A site made largely of β-strands and loops poses a double chemical problem. Its exposed backbone groups need hydrogen-bond partners once water is displaced, while the nonpolar side chains between them need close-fitting cover. Aspartate 1-decarboxylase 1 offers such a site, bordered by a helix and several charged residues, and the binder here is a helical minibinder of 75 residues. All structures and binding outcomes below are predictions, with no affinity measurements behind them.

Target sequence: MLRTVLLSKIHRATVTGACLEYMGSISLDAQLLAAAHILAFEQVHVVNLNNGARLITYAIEATAGSGAVVLNGAAARLAAPGDRVIVLAYGQGTTEELENHQPRVVHVDTGNRIVACV

Starting binder: GVTSPADFMLTLEELEKMSDEEVLDYIRRLIEYQGYPAVKESLGKYSPNGKDPKELTDEELAEAFRALFREVVSQ

Co-folded model of the target and the binder:
């Protein structure tokens, strides 16, 4: 039986934009995606610490080094620039596959610069 | 060259055991990955007297980074 578990998260990033006129997604600095092992178009959950909203969308790449965390389309209604969010990626495995699994946590500062992965 | 994301695997417990030299090696890897301007921005409020990180002693730089790391990772 497959279990759904947290694979990784980008912890307490700062929203840098909200763009209603773009297709629903979250745009993330390519350096953040690489550090979190999140693929372009991968499903992610976004939890907003400021308003309590949780949404499911997919990730797209923004310019590496930009610090971009931009909510697009309908997702833009659930966040404002300056909000703090957690971006979470989930995956599936058997209990045996997951025996020693540790989620990857990307810690960022207020400018969305990487400080550590744990 | 560009370091891999695995080069940033560091827990708070590990950080607290690191020498200043080891902390400086970690900062160097962050600079290689993100660039100096990004790392300078991260260190900003932790640098004593607002000094540019390039002007800090090794001990000052390591301590500024430890402060940053502790604040960010503990949240």
């Amino acid at each position: 039986m497959l279990r759904t578990v947290l694979l990784s998260k980008i912890h307490r990033a700062t929203v840098t934009g909200a763009c209603l006129e773009y297709m629903g997604s979250i745009s993330l600095d390519a350096q953040l995606l690489a550090a979190a092992h999140i693929l372009a178009f991968e499903q992610v959950h976004v939890v907003n610490l400021n308003n309590g909203a949780r949404l499911i969308t997919y990730a797209i790449e923004a310019t590496a080094g930009s610090g971009a965390v931009v909510l697009n389309g309908a997702a833009a209604r659930l966040a404002a620039p300056g909000d703090r969010v957690i971006v979470l990626a989930y995956g599936q495995g058997t209990t045996e596959e997951l025996e020693n699994h540790q989620p990857r946590v990307v810690h960022v500062d207020t400018g969305n610069r990487i400080v550590a992965c744990v | 060259g560009v370091t891999s994301p695995a080069d940033f695997m560091l827990t708070l417990e590990e950080l607290e055991k690191m020498s200043d030299e080891e902390v400086l090696d970690y900062i160097r890897r962050l600079i290689e990955y993100q660039g100096y301007p990004a790392v300078k921005e991260s260190l900003g409020k932790y640098s004593p007297n607002g000094k540019d990180p390039k002007e800090l002693t090794d001990e000052e730089l390591a301590e500024a980074f430890r402060a940053l790391f502790r604040e960010v990772v503990s949240q």

At the start, the backbones of binder Phe8 and Leu10 hydrogen-bond to the backbone of target Cys117. The binder's second helix meets target Gln31 and Ile114, its third faces target Asp109 and Arg113, and its fourth gathers nonpolar side chains around target Val115. Each mutant is made from, and compared with, the running best, which is initially this design.

## Mutant 1: position 30

The first mutant has tryptophan in place of Leu30, a residue of the binder's second helix that only grazes target Ile114 and Val115. It ranks far worse, and no reliable bound structure emerges. The leucine probably occupies a space too small for an indole ring, however little it touches the target.

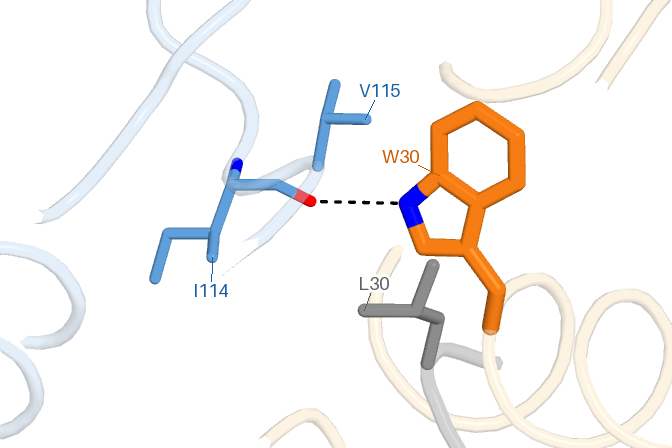
Tryptophan in place of Leu30 near target Ile114 and Val115, with the old side chain gray, the new one orange and target residues blue. Here and below, any dashes link polar atoms that lie close in one sampled model; the text goes by what most predictions agree on, which may be fewer bonds.

## Mutant 2: position 68

In the binder's fourth helix, methionine goes in place of Leu68, which rests against target Val115. The replacement is predicted to weaken binding. Methionine still reaches that valine, but binder Phe65 loses contact with it, and binder Val72 leaves target Asp109. Branched leucine may hold its neighbors in position better than a flexible chain does.

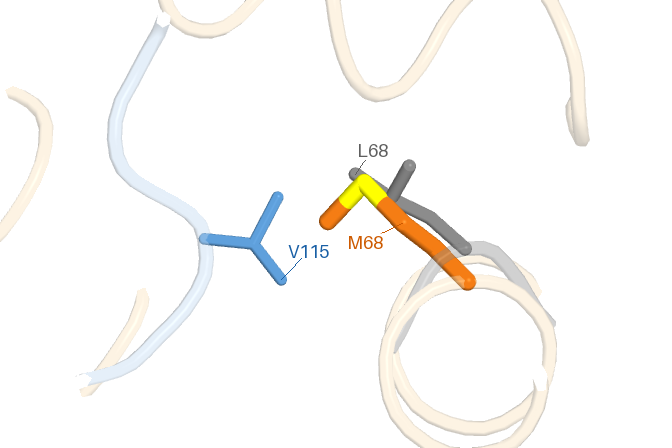
Methionine in place of Leu68, with target Val115.

## Mutant 3: position 8

This mutant puts glutamate in place of Phe8, a binder loop residue whose backbone pairs with target Cys117. It ranks worse. Glutamate only brushes the cysteine, and binder Pro5, Met9 and Tyr26 also lose contacts. Although the original bond involves only backbone atoms, a nonpolar side chain may be needed to seat the loop.

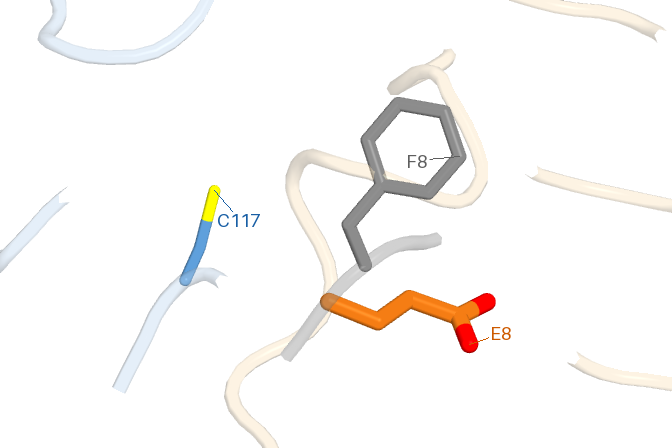
Glutamate in place of Phe8, with target Cys117.

## Mutant 4: position 73

Near the end of the binder's fourth helix, methionine stands in place of Val73, which lies against target His107. The replacement is predicted to strengthen binding, and this mutant becomes the running best. Methionine keeps the histidine contact and extends to target Ala116. Its reach apparently outweighs the loss of binder Leu10's backbone bond to target Cys117 and of binder Phe65's contact with target Val115.

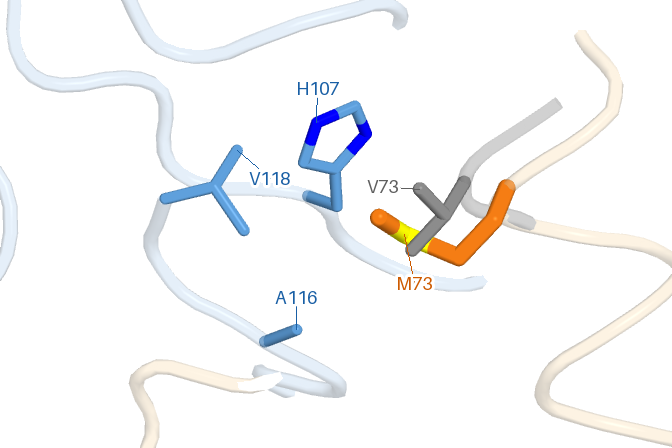
Methionine in place of Val73, with target His107, Ala116 and Val118.

## Mutant 5: position 33

Next comes tryptophan in place of Tyr33, in the binder's second helix. The tyrosine hydrogen-bonds with target Gln31 and lies against both it and target Ile114. The mutant ranks worse. Tryptophan retains the isoleucine contact and the bond from its own backbone, and it touches target Ala34, but it no longer covers the glutamine or bonds to its backbone. The larger ring probably has to sit differently.

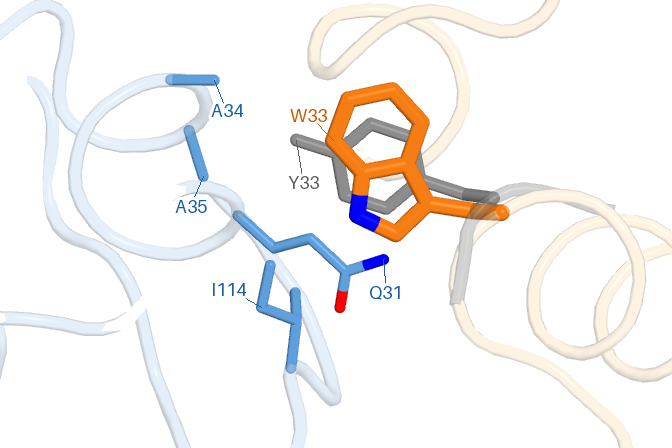
Tryptophan in place of Tyr33, with target Gln31, Ala34, Ala35 and Ile114.

## Mutant 6: position 6

The binder's opening loop receives glutamate in place of Ala6, which has no lasting contact with the target. Predicted binding is essentially unchanged, so the replacement is not kept. Glutamate does form a salt bridge with target Arg104, but such a pair may gain little more than it costs to strip water from the charges.

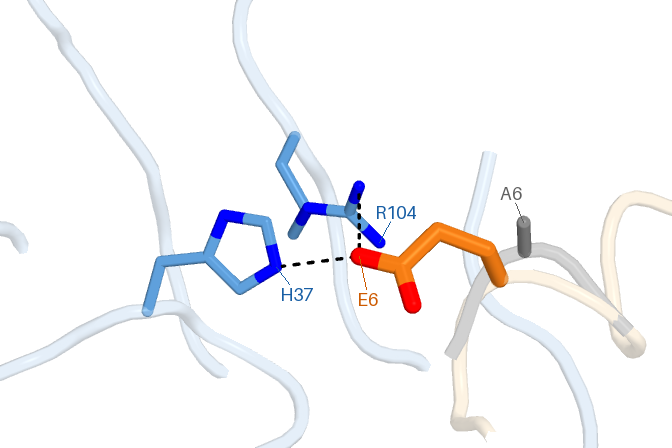
Glutamate in place of Ala6, with target His37 and Arg104.

## Mutant 7: positions 8, 26 and 72

Here the binder has leucine in place of Phe8, tryptophan in place of Tyr26 and leucine in place of Val72. The phenylalanine pairs with target Cys117, the tyrosine bonds from the second helix to the backbone of target Val115, and the valine nestles among target His107, Val108, Asp109 and Val115. The combination ranks far worse and yields no trustworthy complex. Crowding at position 26 or 72 is plausible, but no single replacement can be blamed.

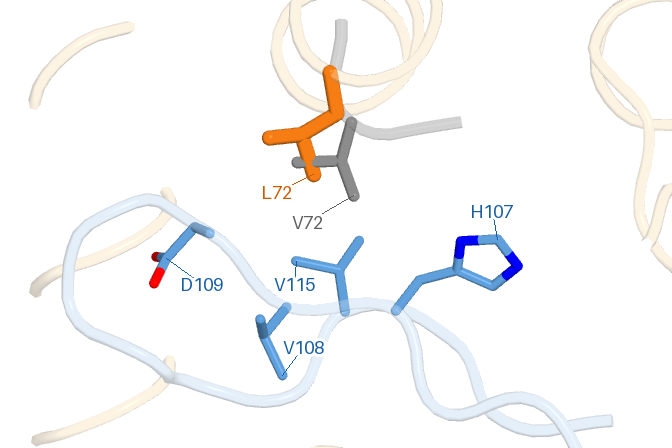
Leucine in place of Val72, with target His107, Val108, Asp109 and Val115.

## Mutant 8: position 33

With serine in place of Tyr33, a small polar side chain takes the binder position that spans target Gln31 and Ile114. This is predicted to diminish binding. Serine makes only glancing contact with the glutamine, and new hydrogen bonds from binder Ala38 and Ser42 to target Arg113 do not compensate. A hydroxyl without the ring appears insufficient.

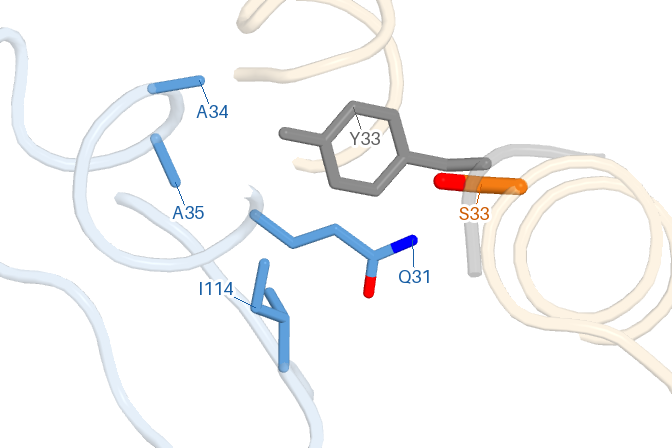
Serine in place of Tyr33, with target Gln31, Ala34, Ala35 and Ile114.

## Mutant 9: position 34

The binder's second helix now has valine in place of Gln34, which lies along target Arg113 and Ile114 and hydrogen-bonds to the latter's backbone. Binding is predicted to weaken sharply, and the binder cannot be placed with confidence. Valine's side chain is short, cannot hydrogen-bond and suits helices poorly, all of which may contribute.

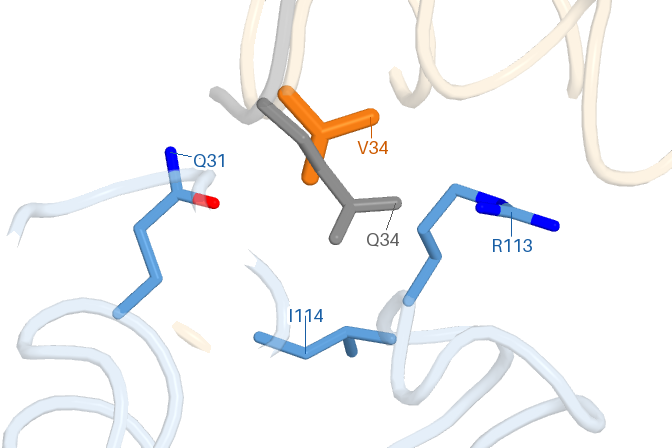
Valine in place of Gln34, with target Gln31, Arg113 and Ile114.

## Mutant 10: positions 34, 38 and 73

This binder combines tyrosine in place of Gln34, phenylalanine in place of Ala38 and lysine in place of Met73. The glutamine bonds to target Ile114, the alanine meets target Arg113 from the third helix, and the methionine covers target His107 and Ala116. The mutant ranks far worse, with no dependable binding arrangement. The rings may crowd each other, or lysine may bring charge into a packed contact; the effects cannot be separated.

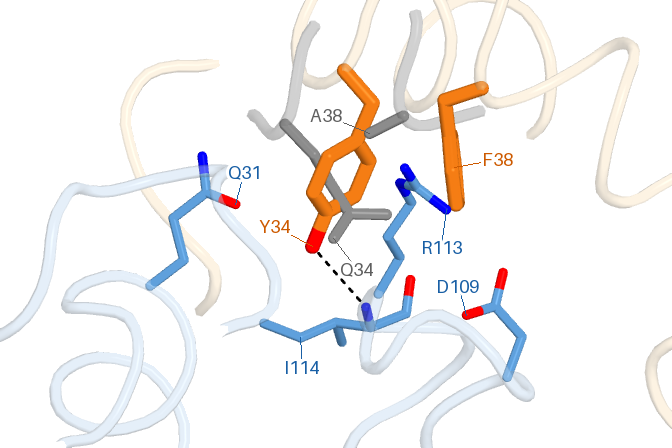
Tyrosine in place of Gln34 and phenylalanine in place of Ala38, with target Gln31, Asp109, Arg113 and Ile114.

## Mutant 11: position 68

Asparagine goes in place of Leu68, part of the binder's cover for target Val115. The replacement is predicted to diminish binding greatly. Asparagine only skims target Asp109 and Val115. It is close to leucine in size, and nonpolar methionine costs less here, so polarity is the likely difficulty: a valine side chain offers an amide no bonding partner.

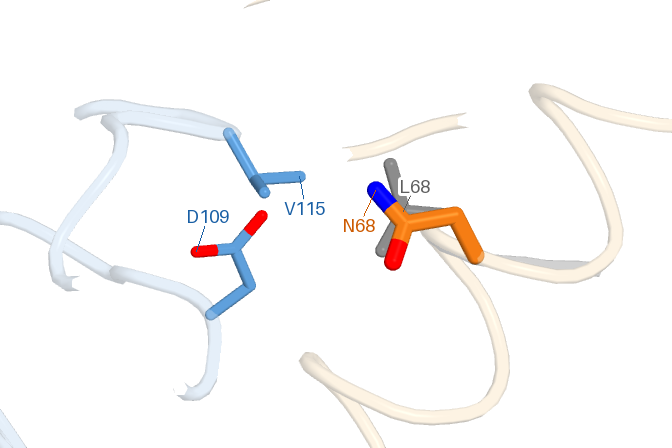
Asparagine in place of Leu68, with target Asp109 and Val115.

## Mutant 12: position 41

The binder's third helix takes leucine in place of Glu41, the salt-bridge partner of target Arg113. The mutant ranks about the same and is set aside. Leucine leans on the arginine, binder Ala38 and Ser42 gain hydrogen bonds to it, and binder Leu10 pairs again with target Cys117. These contacts may offset the lost salt bridge.

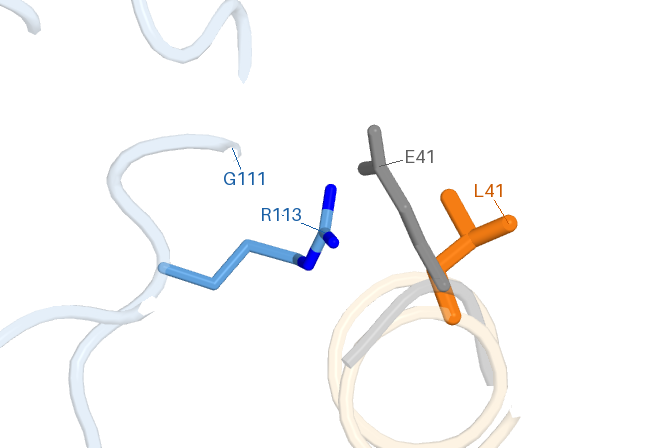
Leucine in place of Glu41, with target Gly111 and Arg113.

## Mutant 13: position 33

Phenylalanine in place of Tyr33 removes the hydroxyl from the binder ring that contacts target Gln31 and Ile114. Predicted binding holds roughly level, and tyrosine stays. The hydrogen bonds to the glutamine disappear, but the ring settles against target Ala35 and Ile114, and binder Pro5 meets target Arg104. Taken with serine and tryptophan, this suggests that ring size matters more than the hydroxyl.

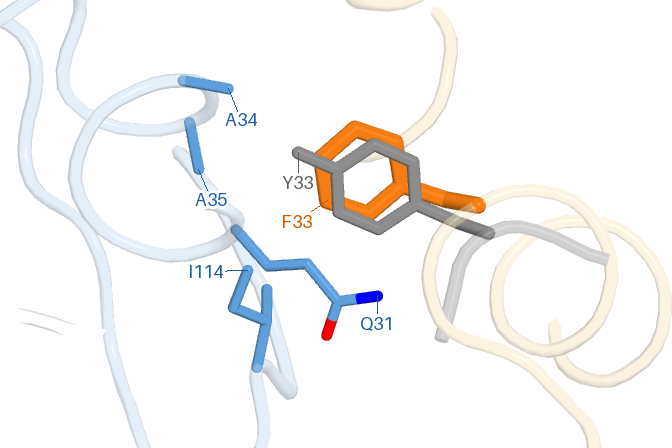
Phenylalanine in place of Tyr33, with target Gln31, Ala34, Ala35 and Ile114.

## Mutant 14: position 73

This binder carries phenylalanine in place of Met73, which touches target His107 and Ala116. It ranks worse. The ring keeps those contacts and adds target Val118, and binder Leu10 regains its backbone bond, yet binder Val72 comes away from target Val115. A rigid ring may shift the helix where methionine can adapt, so added contacts need not mean a better fit.

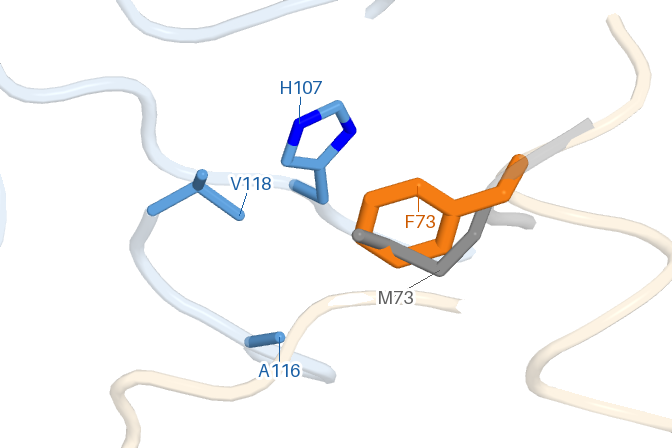
Phenylalanine in place of Met73, with target His107, Ala116 and Val118.

## Mutant 15: positions 8, 30 and 33

The binder's replacements are leucine in place of Phe8, phenylalanine in place of Leu30 and arginine in place of Tyr33. The old residues respectively pair with target Cys117, graze target Ile114 and Val115, and span target Gln31 and Ile114. The set is predicted to weaken binding severely, and no convincing complex results. Bulk at position 30 and loss of the ring at 33 are both suspects from earlier mutants, though neither is isolated here.

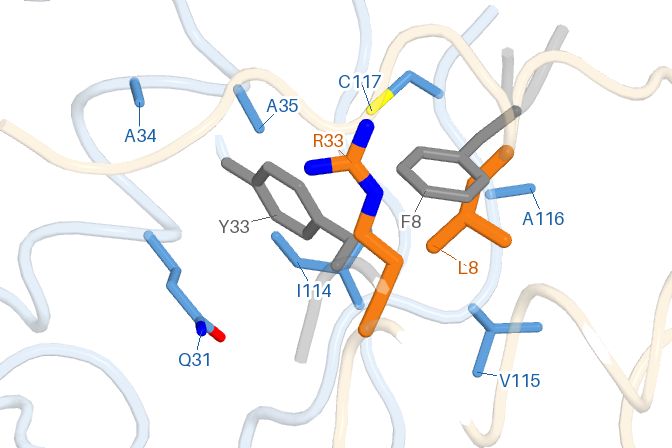
Arginine in place of Tyr33 and leucine in place of Phe8, with target residues including Gln31, Ile114 and Cys117.

## Mutant 16: positions 10, 26 and 30

This binder has tyrosine in place of Leu10, arginine in place of Tyr26 and isoleucine in place of Leu30. Both leucines lightly touch the target stretch from Ile114 to Val118, while the old tyrosine bonds to the backbone of target Val115. The mutant ranks far worse.

Binder Arg26 finds no steady partner, and the contacts at positions 10 and 30 stay faint. Binder Phe8 trades its backbone bond for contact with target Ile114, binder Met9 leaves target Val118, and binder Glu41 loses its salt bridge. The opening loop seems to slip, though which replacement moves it is unresolved.

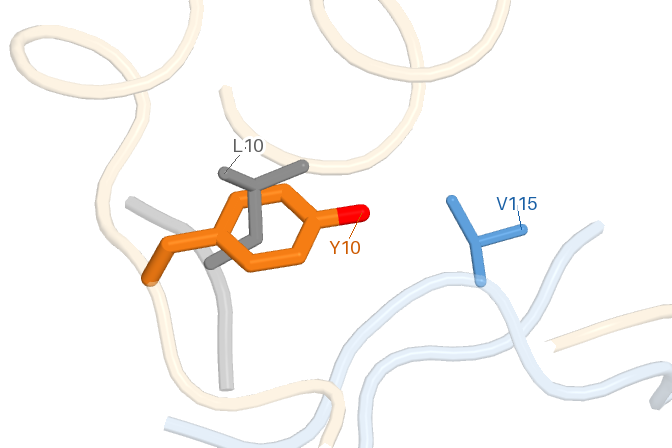
Tyrosine in place of Leu10, with target Val115.

## Mutant 17: position 12

In the binder's first helix, proline goes in place of Leu12, which makes no persistent target contact. The mutant ranks better and becomes the running best, carrying Pro12 along with Met73. Proline also stays clear of the target, but binder Leu10 recovers its bond to target Cys117, and binder Phe65 returns to target Val115. Direct contact cannot explain the result; proline near the start of a helix may steady the preceding loop.

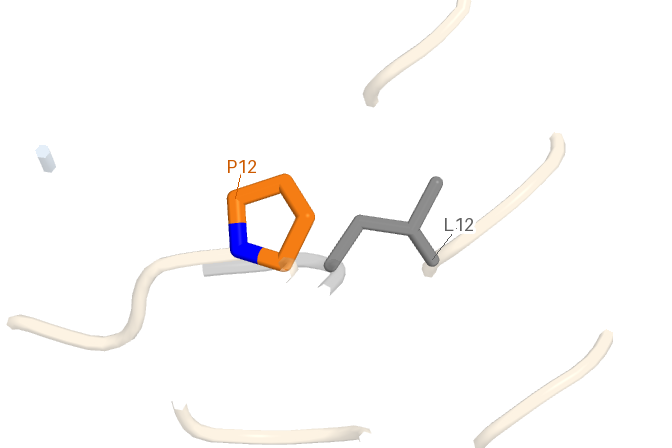
Proline in place of Leu12, with no target residue near enough to draw.

## Mutant 18: positions 6, 8 and 65

The binder now takes glutamate in place of Ala6, leucine in place of Phe8 and tyrosine in place of Phe65. The old residues respectively brush target Arg104, pair with target Cys117 and press on target Val115 from the fourth helix. Together the replacements are predicted to boost binding, and all three pass into the running best.

Glutamate forms a salt bridge with target Arg104 and a hydrogen bond with target His37. Leucine preserves the backbone pairing and adds contact with target Ile114. Tyrosine still covers target Val115 and now bonds to its backbone, while binder Tyr26 ceases to do so. Elsewhere, binder Tyr33 gains a bond to the backbone of target Ala35, and binder Gln34 and Val72 shed some packing. The benefit may come from combining polar bonds with nonpolar cover, but it belongs to the set; glutamate alone makes little difference in mutant 6.

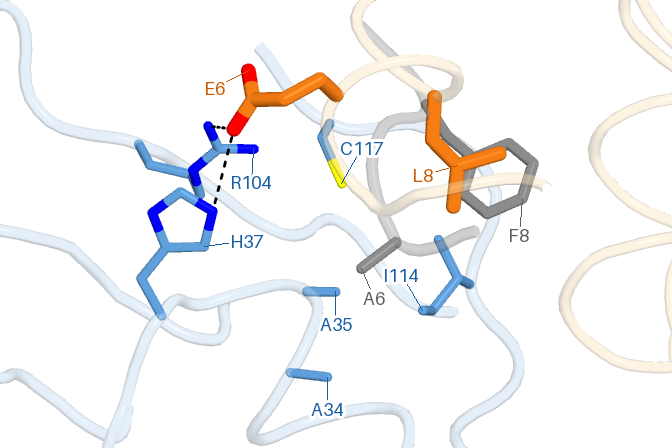
Leucine in place of Phe8 and glutamate in place of Ala6, with target residues including His37, Arg104, Ile114 and Cys117.

## Mutant 19: position 37

Glutamine goes in place of Pro37, a residue of the binder's third helix with no stable target contact. The ranking hardly moves, and proline is retained. Glutamine does not engage the target either, which probably explains the indifference.

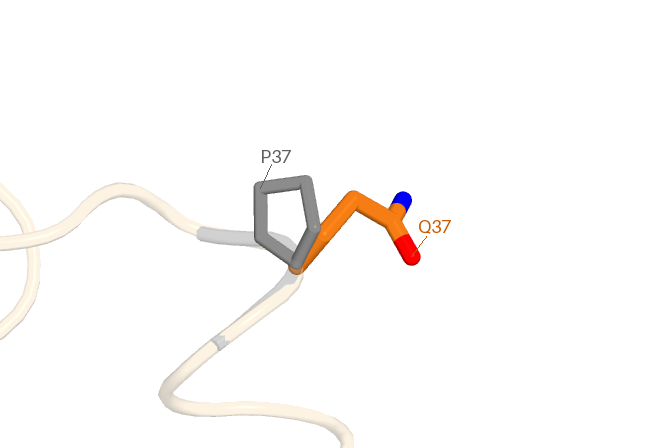
Glutamine in place of Pro37, with no target residue near enough to draw.

## What the predictions favor

The best design overall is mutant 18, with Glu6, Leu8, Pro12, Tyr65 and Met73 as its new residues. It ranks far better than the start, and its interface is predicted with confidence.

Final binder: GVTSPEDLMLTPEELEKMSDEEVLDYIRRLIEYQGYPAVKESLGKYSPNGKDPKELTDEELAEAYRALFREVMSQ

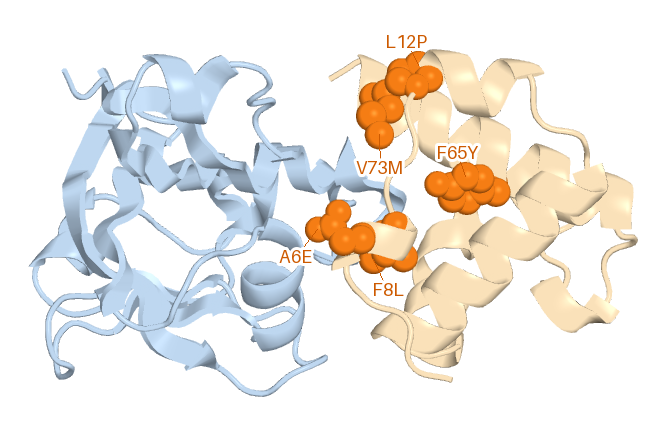
The final complex, with the target pale blue, the binder pale orange and side chains that differ from the start as orange spheres.

The predictions favor a binder that satisfies the target backbone from Ile114 to Cys117 while covering the nonpolar side chains there. The hydrogen bonds come from binder Gln34, Tyr65 and the backbone of positions 8 and 10, with a nonpolar side chain preferred at 8 and Pro12 perhaps steadying the loop. Binder Tyr65, Leu68 and Val72 enclose target Val115, flexible Met73 suits the surface beside target His107, and position 33 does best with a tyrosine or phenylalanine ring against target Ile114. The salt bridges from binder positions 6 and 41 appear to matter less on their own.

The same predictions argue against charge at binder position 8, tryptophan at 30, a much smaller or larger residue at 33, valine at 34, a polar or more flexible chain at 68, and phenylalanine at 73. At this site they favor side chains sized to their space over added bulk.